Nanobody variants against a RelE/ParE family toxin

The target is a bacterial RelE/ParE family toxin from a type II toxin-antitoxin system.

Target sequence: MRIEIAPEAGSDLDEAFYFYEKQAPGLGRYFLNCLFADIDKLKRFAGIHAREQDIHRSLSDKFPFAIYYDIRNDLVTVLAVVDRRRDPDWIKQRLSH

Starting nanobody: DVQLVESGGGLVQPGGSLRLSCAASGRTSSLPVMGWFRQAPGKEREFIGAITVNRGIIYYALSEKGRFTISRDNSKNTLYLQMNSLRPEDTAVYYCAAYLNYSVTLRLVNYWGQGTLVTVSS

The predicted pose of the binder on its target:
């Protein structure tokens, strides 16, 4: 099973990296290490997470983030990486289109 | 330490395809991420995409429109960039990059290749 990060989710990760790195040197790198490990688990556990509107949601182990992904033809595409503490309406709108 | 050598550049007509290669040598076992950049004349160096070496996770720039595909041959320590449907605006020097740490941010490149020129012109 292959994994790709969609451009919008890559932008999510970049924004989160700078957010955490601004708080302390090296925290952004730790965030990325943790998030890439969470994303890598989808190679084994994709499709076992709850489905909502044909989009799967996995929770980060170490950070308050949700990873939204799709599965097609042996490819996992990470669609969004969002802070779960954000306004629920913002999250819903981000995932709509 | 680590040496990166690009190849495969050249002159190609619009609509054509090229595959660039980047051979990595030296202490490559500590490189968690490799990627591609390009620099058009008079412009800043621009990120194209990257791949995590051990996990094979691929990440493309926000501006990337799906014409380029990144891959890696683990047995040869070689990174590839397949470029299809080339346009004159793709004319640039293409650089291989390697990172000592996991990073999706483009500012933390540790090693650069020499670059290979791609010219897209009639």

All structures and outcomes here are computed rather than measured, so experiments could tell a different story.

1. The first candidate combines R55L in the binder's CDR2 loop with V104K and T105L in CDR3. Its predicted hold on the target is weaker than that of the parent, meaning the best design so far. Neither settles into a reliable pose, so contacts cannot explain the difference. The starting design remains the parent.

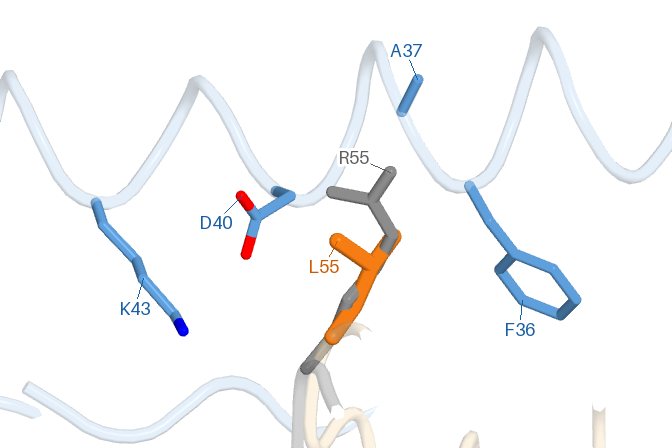
R55L is shown with target Phe36, Ala37, Asp40 and Lys43, with the old side chain gray, the new one orange and target residues blue. Throughout, dashed lines are the polar contacts of just the one model drawn; the description keeps to bonds found in a majority of the models.

2. With T52S, I57L and T105K, the binder is predicted to rank below the parent. These replacements remove a methyl group, move a branch point and add a positive charge, respectively. Again there is no dependable structure to say which matters, and none is kept.

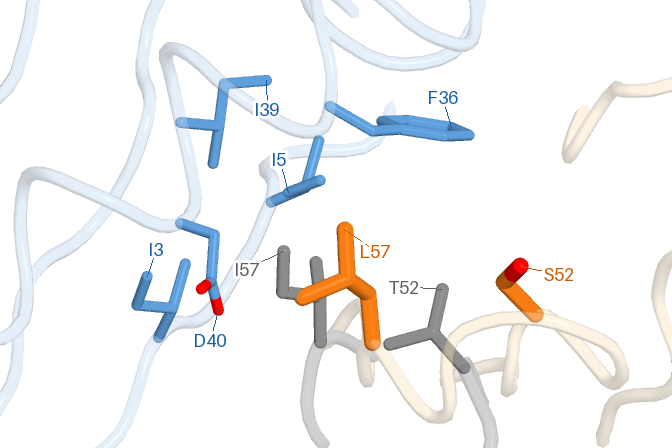
I57L and T52S are shown with target Ile3, Ile5, Phe36, Ile39 and Asp40.

3. With G56V, V104W and T105Y in place, the binder is predicted to outperform the parent by a wide margin. A well-defined pose appears, with binder Val56 against target Ile3, Ile5 and Ile39. In CDR3, Trp104 covers target Gly10, Leu13 and Phe36, while Tyr105 rests on target Asp14. Added nonpolar surface plausibly suits these mostly hydrophobic partners, though no single replacement can take the credit. This candidate becomes the parent.

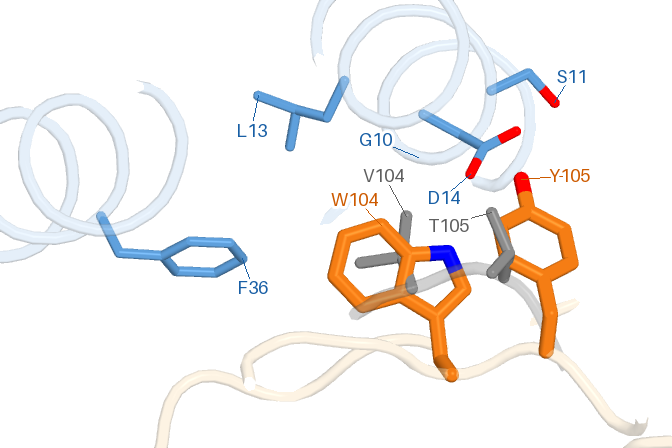
V104W and T105Y are shown with target Gly10, Ser11, Leu13, Asp14 and Phe36, the old binder overlaid on the new pose.

4. For T52R, N54S, Y59T and N101D, predicted affinity is sharply down. In the parent, Thr52 touches target Phe36 and Tyr59 touches target Glu4. Binder Asn54 hydrogen-bonds to target Asp40 and Lys43, and Asn101 to target Arg29. The candidate has no reliable pose and is dropped. A long, charged arginine may fit poorly beside the target's phenyl ring, but any of the replacements could contribute.

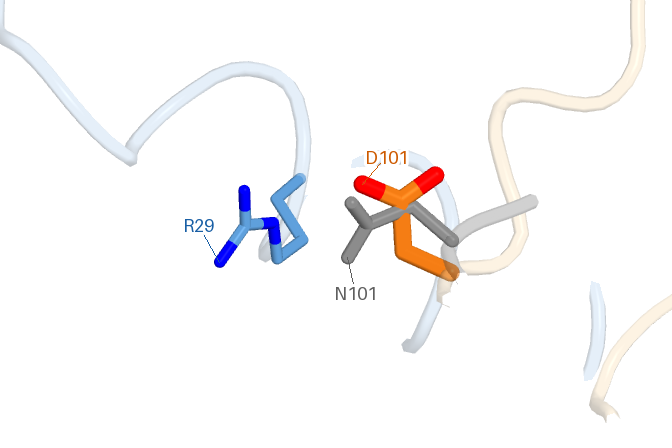
N101D is shown with target Arg29, the variant overlaid on the parent's pose.

5. Next under evaluation are V56L, Y59F and N101L, which give a far looser binder than the parent in the prediction. Leucine enlarges a side chain already lying against target Ile3, Ile5 and Ile39, while binder Leu101 lacks the amide suited to hydrogen bonding with target Arg29. Crowding and lost polarity are only guesses, since the pose is uncertain. The parent stays.

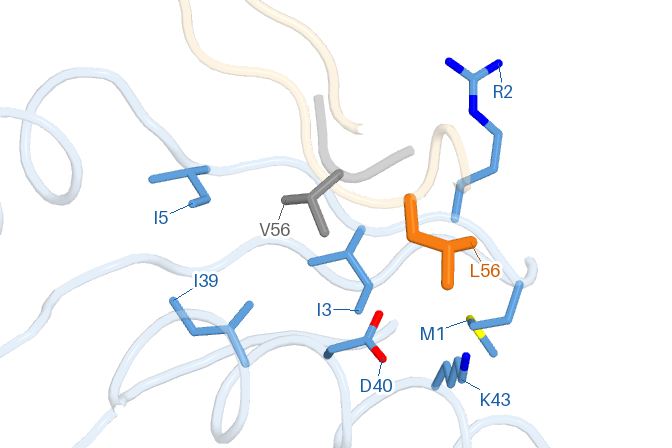
V56L is shown with target Met1, Arg2, Ile3, Ile5, Ile39, Asp40 and Lys43.

6. For the T52A, Y59D and Y102F candidate, modelled binding strength is much lower than the parent's. The parent's Thr52 and Tyr102 both meet target Phe36, and the tyrosine also reaches target Leu32 and Asn33. Both side chains are trimmed, and binder Asp59 could be repelled by target Glu4. No trustworthy pose is available to check this, and the candidate is set aside.

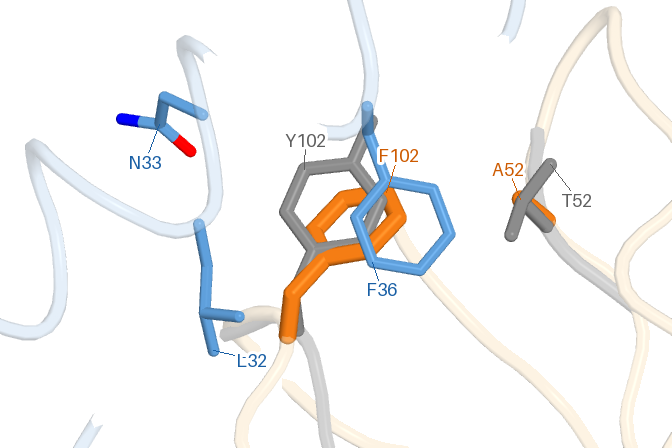
Y102F and T52A are shown with target Leu32, Asn33 and Phe36, overlaid on the parent's pose.

7. In the N101G, W104H and Y105N candidate, the predicted hold on the target is far weaker. Glycine removes the side chain facing target Arg29, and smaller, more polar residues replace the rings lying on target Gly10, Leu13, Asp14 and Phe36. Giving up so much CDR3 surface at once may be why no clear pose emerges. Nothing carries forward.

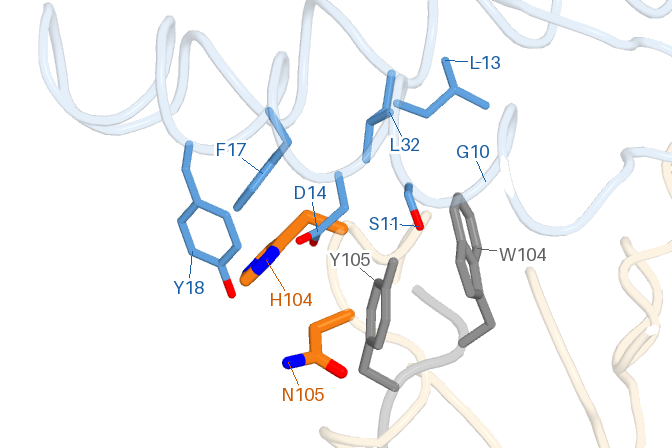
W104H and Y105N are shown with target Gly10, Ser11, Leu13, Asp14, Phe17, Tyr18 and Leu32, overlaid on the parent's pose.

8. With P32K, R55Y, W104V and Y105T, the binder is expected to rank above the parent. The pose shifts. Where binder Arg55 only grazed target Ile3, Tyr55 lies across target Phe36, Ala37 and Asp40. Binder Ile57 gains target Ile3, Ile5 and Ile39, while Asn54 loses its hydrogen bonds. The restored Val104 meets target Leu13, Asp14 and Phe36, and Thr105 hydrogen-bonds to that aspartate. Lys32 in CDR1 makes no lasting contact. Broader CDR2 packing may explain the gain, and all four replacements carry forward.

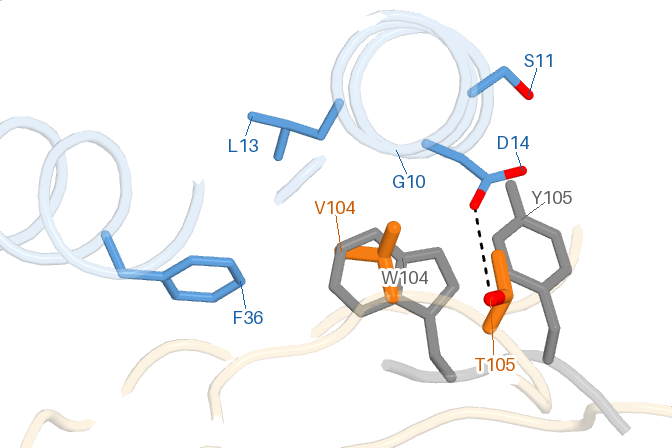
W104V and Y105T are shown with target Gly10, Ser11, Leu13, Asp14 and Phe36.

9. With I58L, N101V and Y102A in place, the binder is predicted to fall far short of the parent. Binder Ile58 forms backbone hydrogen bonds with target Ile3 and Ile5, as neighboring strands do in a sheet. Leu58 here exchanges them for packing on target Ile5 and Phe36. Binder Val101 still touches target Arg29, but Ala102 retains only Phe36 among the tyrosine's partners. Binder Leu62 and Val104 also lose contacts. The cost may be spread across the interface, and the parent stays.

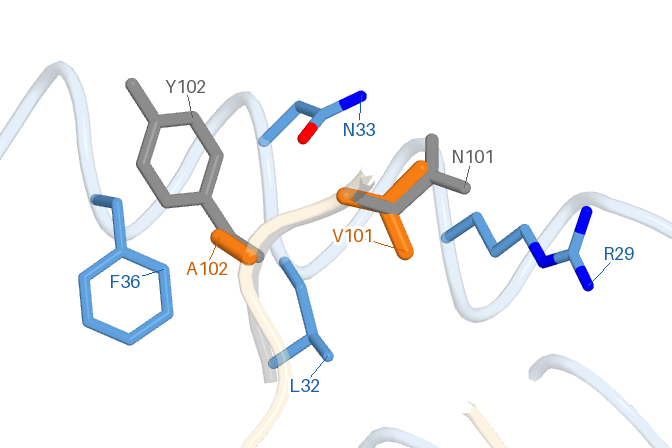
Y102A and N101V are shown with target Arg29, Leu32, Asn33 and Phe36.

10. For V56G, Y59W and S103H, predicted affinity is up. Binder Ser103 hardly reached the target, whereas His103 hydrogen-bonds to target Asp14 and nestles against Phe17, Tyr18 and Leu32. A ring with polar nitrogens seems well matched to this partly acidic, partly hydrophobic patch. Binder Trp59 keeps target Ile5 and Phe36 as partners, position 56 stays marginal, and Val104 loses its packing. The contacts point to histidine, although its effect is not isolated. This is the new parent.

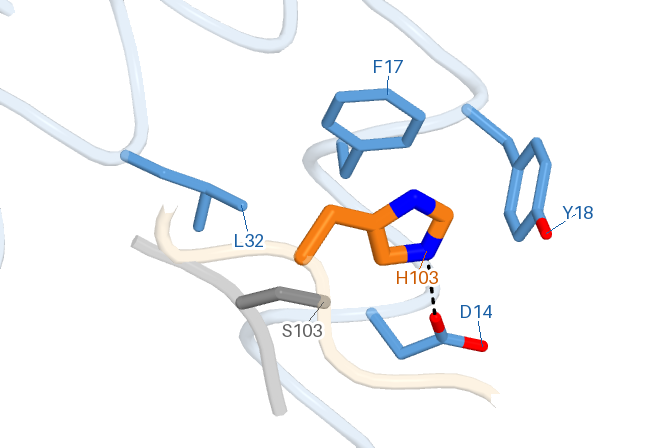
S103H is shown with target Asp14, Phe17, Tyr18 and Leu32.

11. The next candidate carries Y55R, W59Y, N101E and H103S, and is modelled as a much looser binder than the parent. In a shifted pose, binder Arg55 and Glu101 form salt bridges with target Asp40 and Arg29, respectively. However, binder positions 55, 57 and 59 all leave target Phe36, and Ser103 merely brushes target Leu32. The charge pairs and some new CDR3 packing apparently cannot cover these losses, so the parent is retained.

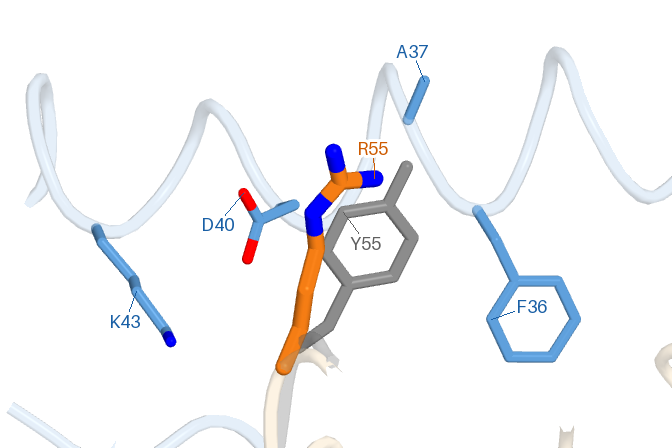
Y55R is shown with target Phe36, Ala37, Asp40 and Lys43.

12. For L100V, N101G and Y102V, computed binding strength is lower than the parent's. Binder positions 100 and 101 retreat from target Arg29, and Val102 keeps target Leu32 and Phe36 but misses Asn33. The unchanged His103 loses its bond to target Asp14 and its packing on Tyr18 and Leu32, although binder Val104 regains contact. This suggests that neighboring residues help position the histidine. The replacements are not kept.

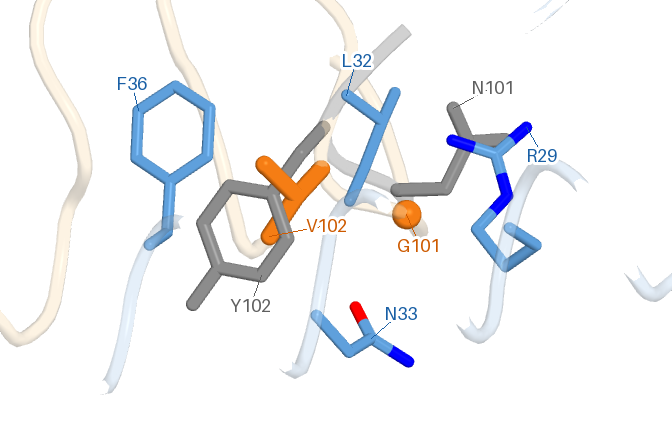
Y102V and N101G are shown with target Arg29, Leu32, Asn33 and Phe36.

13. In the V33S, Y55R, H103S and V109A candidate, the modelled hold on the target is far weaker. Binder Arg55 again pairs with target Asp40 while giving up Phe36 and Ala37. Ser103 forfeits the histidine's hydrogen bond and packing, and binder Tyr102 slips off target Leu32. Binder positions 33 and 109 have no consistent target contact before or after, so any effect there is probably indirect. The parent stands.

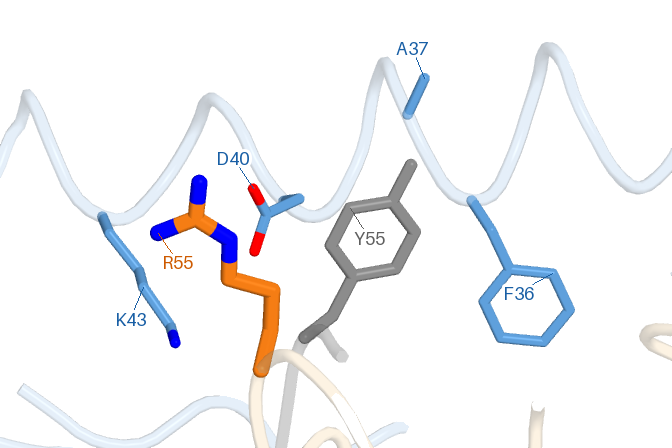
Y55R is shown with target Phe36, Ala37, Asp40 and Lys43.

14. With Y55V, I58L, W59S and N101E, the binder is predicted to rank far below the parent. Leu58 keeps the backbone pairing with target Ile3 and Ile5 this time, so leucine itself need not break it. Binder Val55 and Ser59 both miss target Phe36, and His103 lets go of target Asp14 and Tyr18. Losing the aromatic rings plausibly outweighs the new contacts, including Glu101's salt bridge to target Arg29. The candidate is dropped.

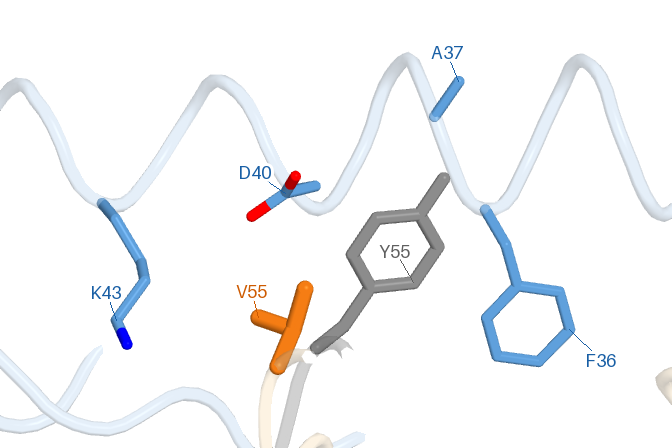
Y55V is shown with target Phe36, Ala37, Asp40 and Lys43.

15. With Y55R, N101E, H103S and V109A in place, the binder is expected to underperform the parent. Salt bridges to target Asp40 and Arg29 again accompany lost ring packing at binder positions 55 and 103. The decline is smaller than for candidate 11, perhaps because binder Trp59 remains and Val104 picks up target Gly10, Leu13 and Phe36. The parent is unchanged.

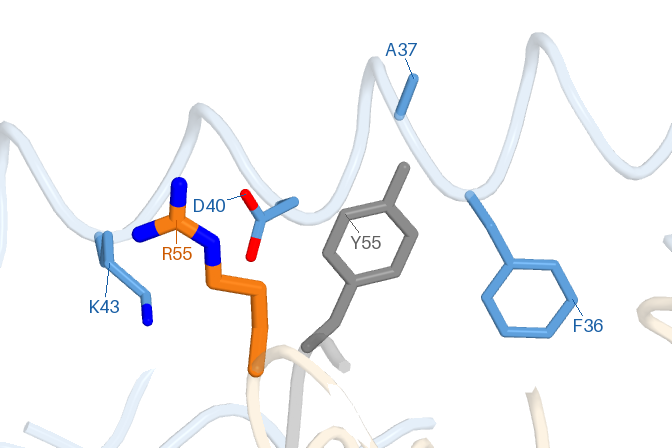
Y55R is shown with target Phe36, Ala37, Asp40 and Lys43.

16. For T52A, I57V and H103F, predicted affinity is steeply down. The parent's Ile57 sits among target Ile3, Ile5, Phe36, Ile39 and Asp40, so shortening it along with Thr52 could leave a gap. Binder Phe103 keeps a ring, but that ring cannot hydrogen-bond to target Asp14. Without a credible pose, both explanations are tentative. None of the replacements is retained.

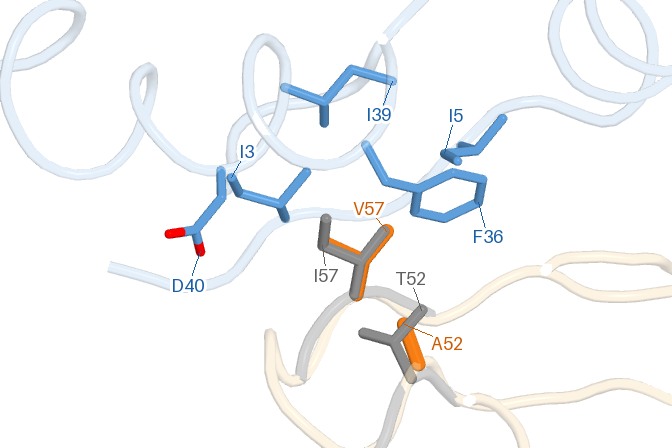
I57V and T52A are shown with target Ile3, Ile5, Phe36, Ile39 and Asp40.

17. Evaluated together, T52S, Y55E, Y102N and T105F give a binder predicted to be far looser than the parent. Binder Tyr55 and Tyr102, both on target Phe36, become polar residues without rings, and Glu55 may repel target Asp40. The parent's Thr105 only skims target Asp14 and Tyr18, and the uncertain pose leaves phenylalanine's role there unknown. The parent stays.

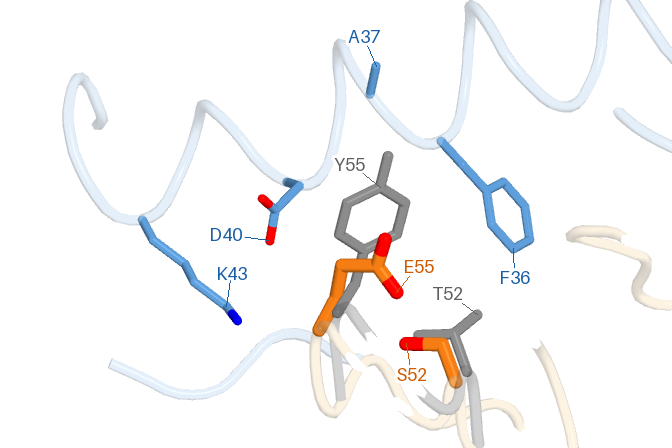
Y55E and T52S are shown with target Phe36, Ala37, Asp40 and Lys43.

18. For Y55L, I57S and H103W, predicted binding strength is much lower than the parent's. Binder Leu55 lacks the ring that covered target Phe36 and Ala37, and Ser57 offers little to the target's cluster of isoleucines. Tryptophan may be too bulky for the histidine's site by target Asp14, Phe17 and Tyr18. No reliable pose confirms these ideas, and the candidate is set aside.

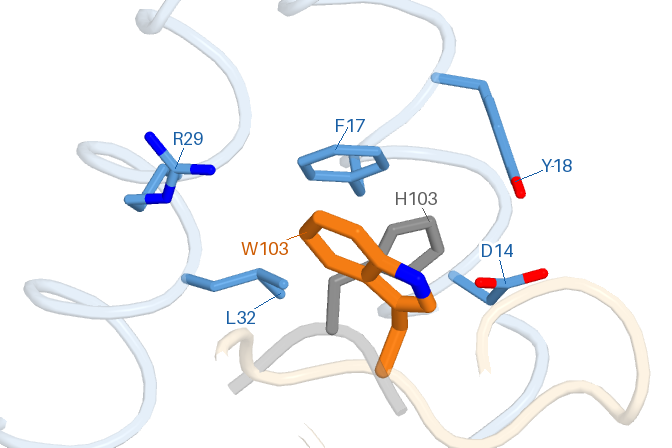
H103W is shown with target Asp14, Phe17, Tyr18, Arg29 and Leu32.

The best design overall is candidate 10, which differs from the start by P32K, R55Y, Y59W and S103H. It is predicted to bind far better than the start, with a confidently modelled interface.

Final sequence: DVQLVESGGGLVQPGGSLRLSCAASGRTSSLKVMGWFRQAPGKEREFIGAITVNYGIIWYALSEKGRFTISRDNSKNTLYLQMNSLRPEDTAVYYCAAYLNYHVTLRLVNYWGQGTLVTVSS

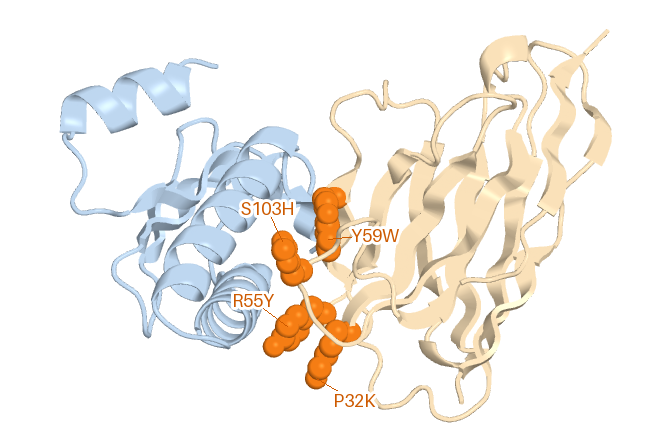
The whole final complex is shown with the target pale blue, the binder pale orange and side chains that differ from the start as orange spheres.

The predictions favor a binder that surrounds target Phe36. That means aromatic rings at binder positions 55, 59 and 102, a compact threonine at 52, and a hydrophobic isoleucine at 57 reaching target Ile3, Ile5 and Ile39. The backbone of binder Ile58 pairs with the target's strand, while framework Leu62 rests on target Pro7. In CDR3, Asn101 lies against target Arg29, and histidine at 103 offers both a hydrogen bond to target Asp14 and a ring for Phe17, Tyr18 and Leu32.

Because the replacements come in groups, these preferences are inferences. The predictions argue against shrinking the side chains around target Phe36, disturbing the strand pairing, or replacing binder His103. They also discourage trading ring packing for charge pairs, since every candidate that gains a salt bridge to target Asp40 or Arg29 while shedding rings ranks below its parent.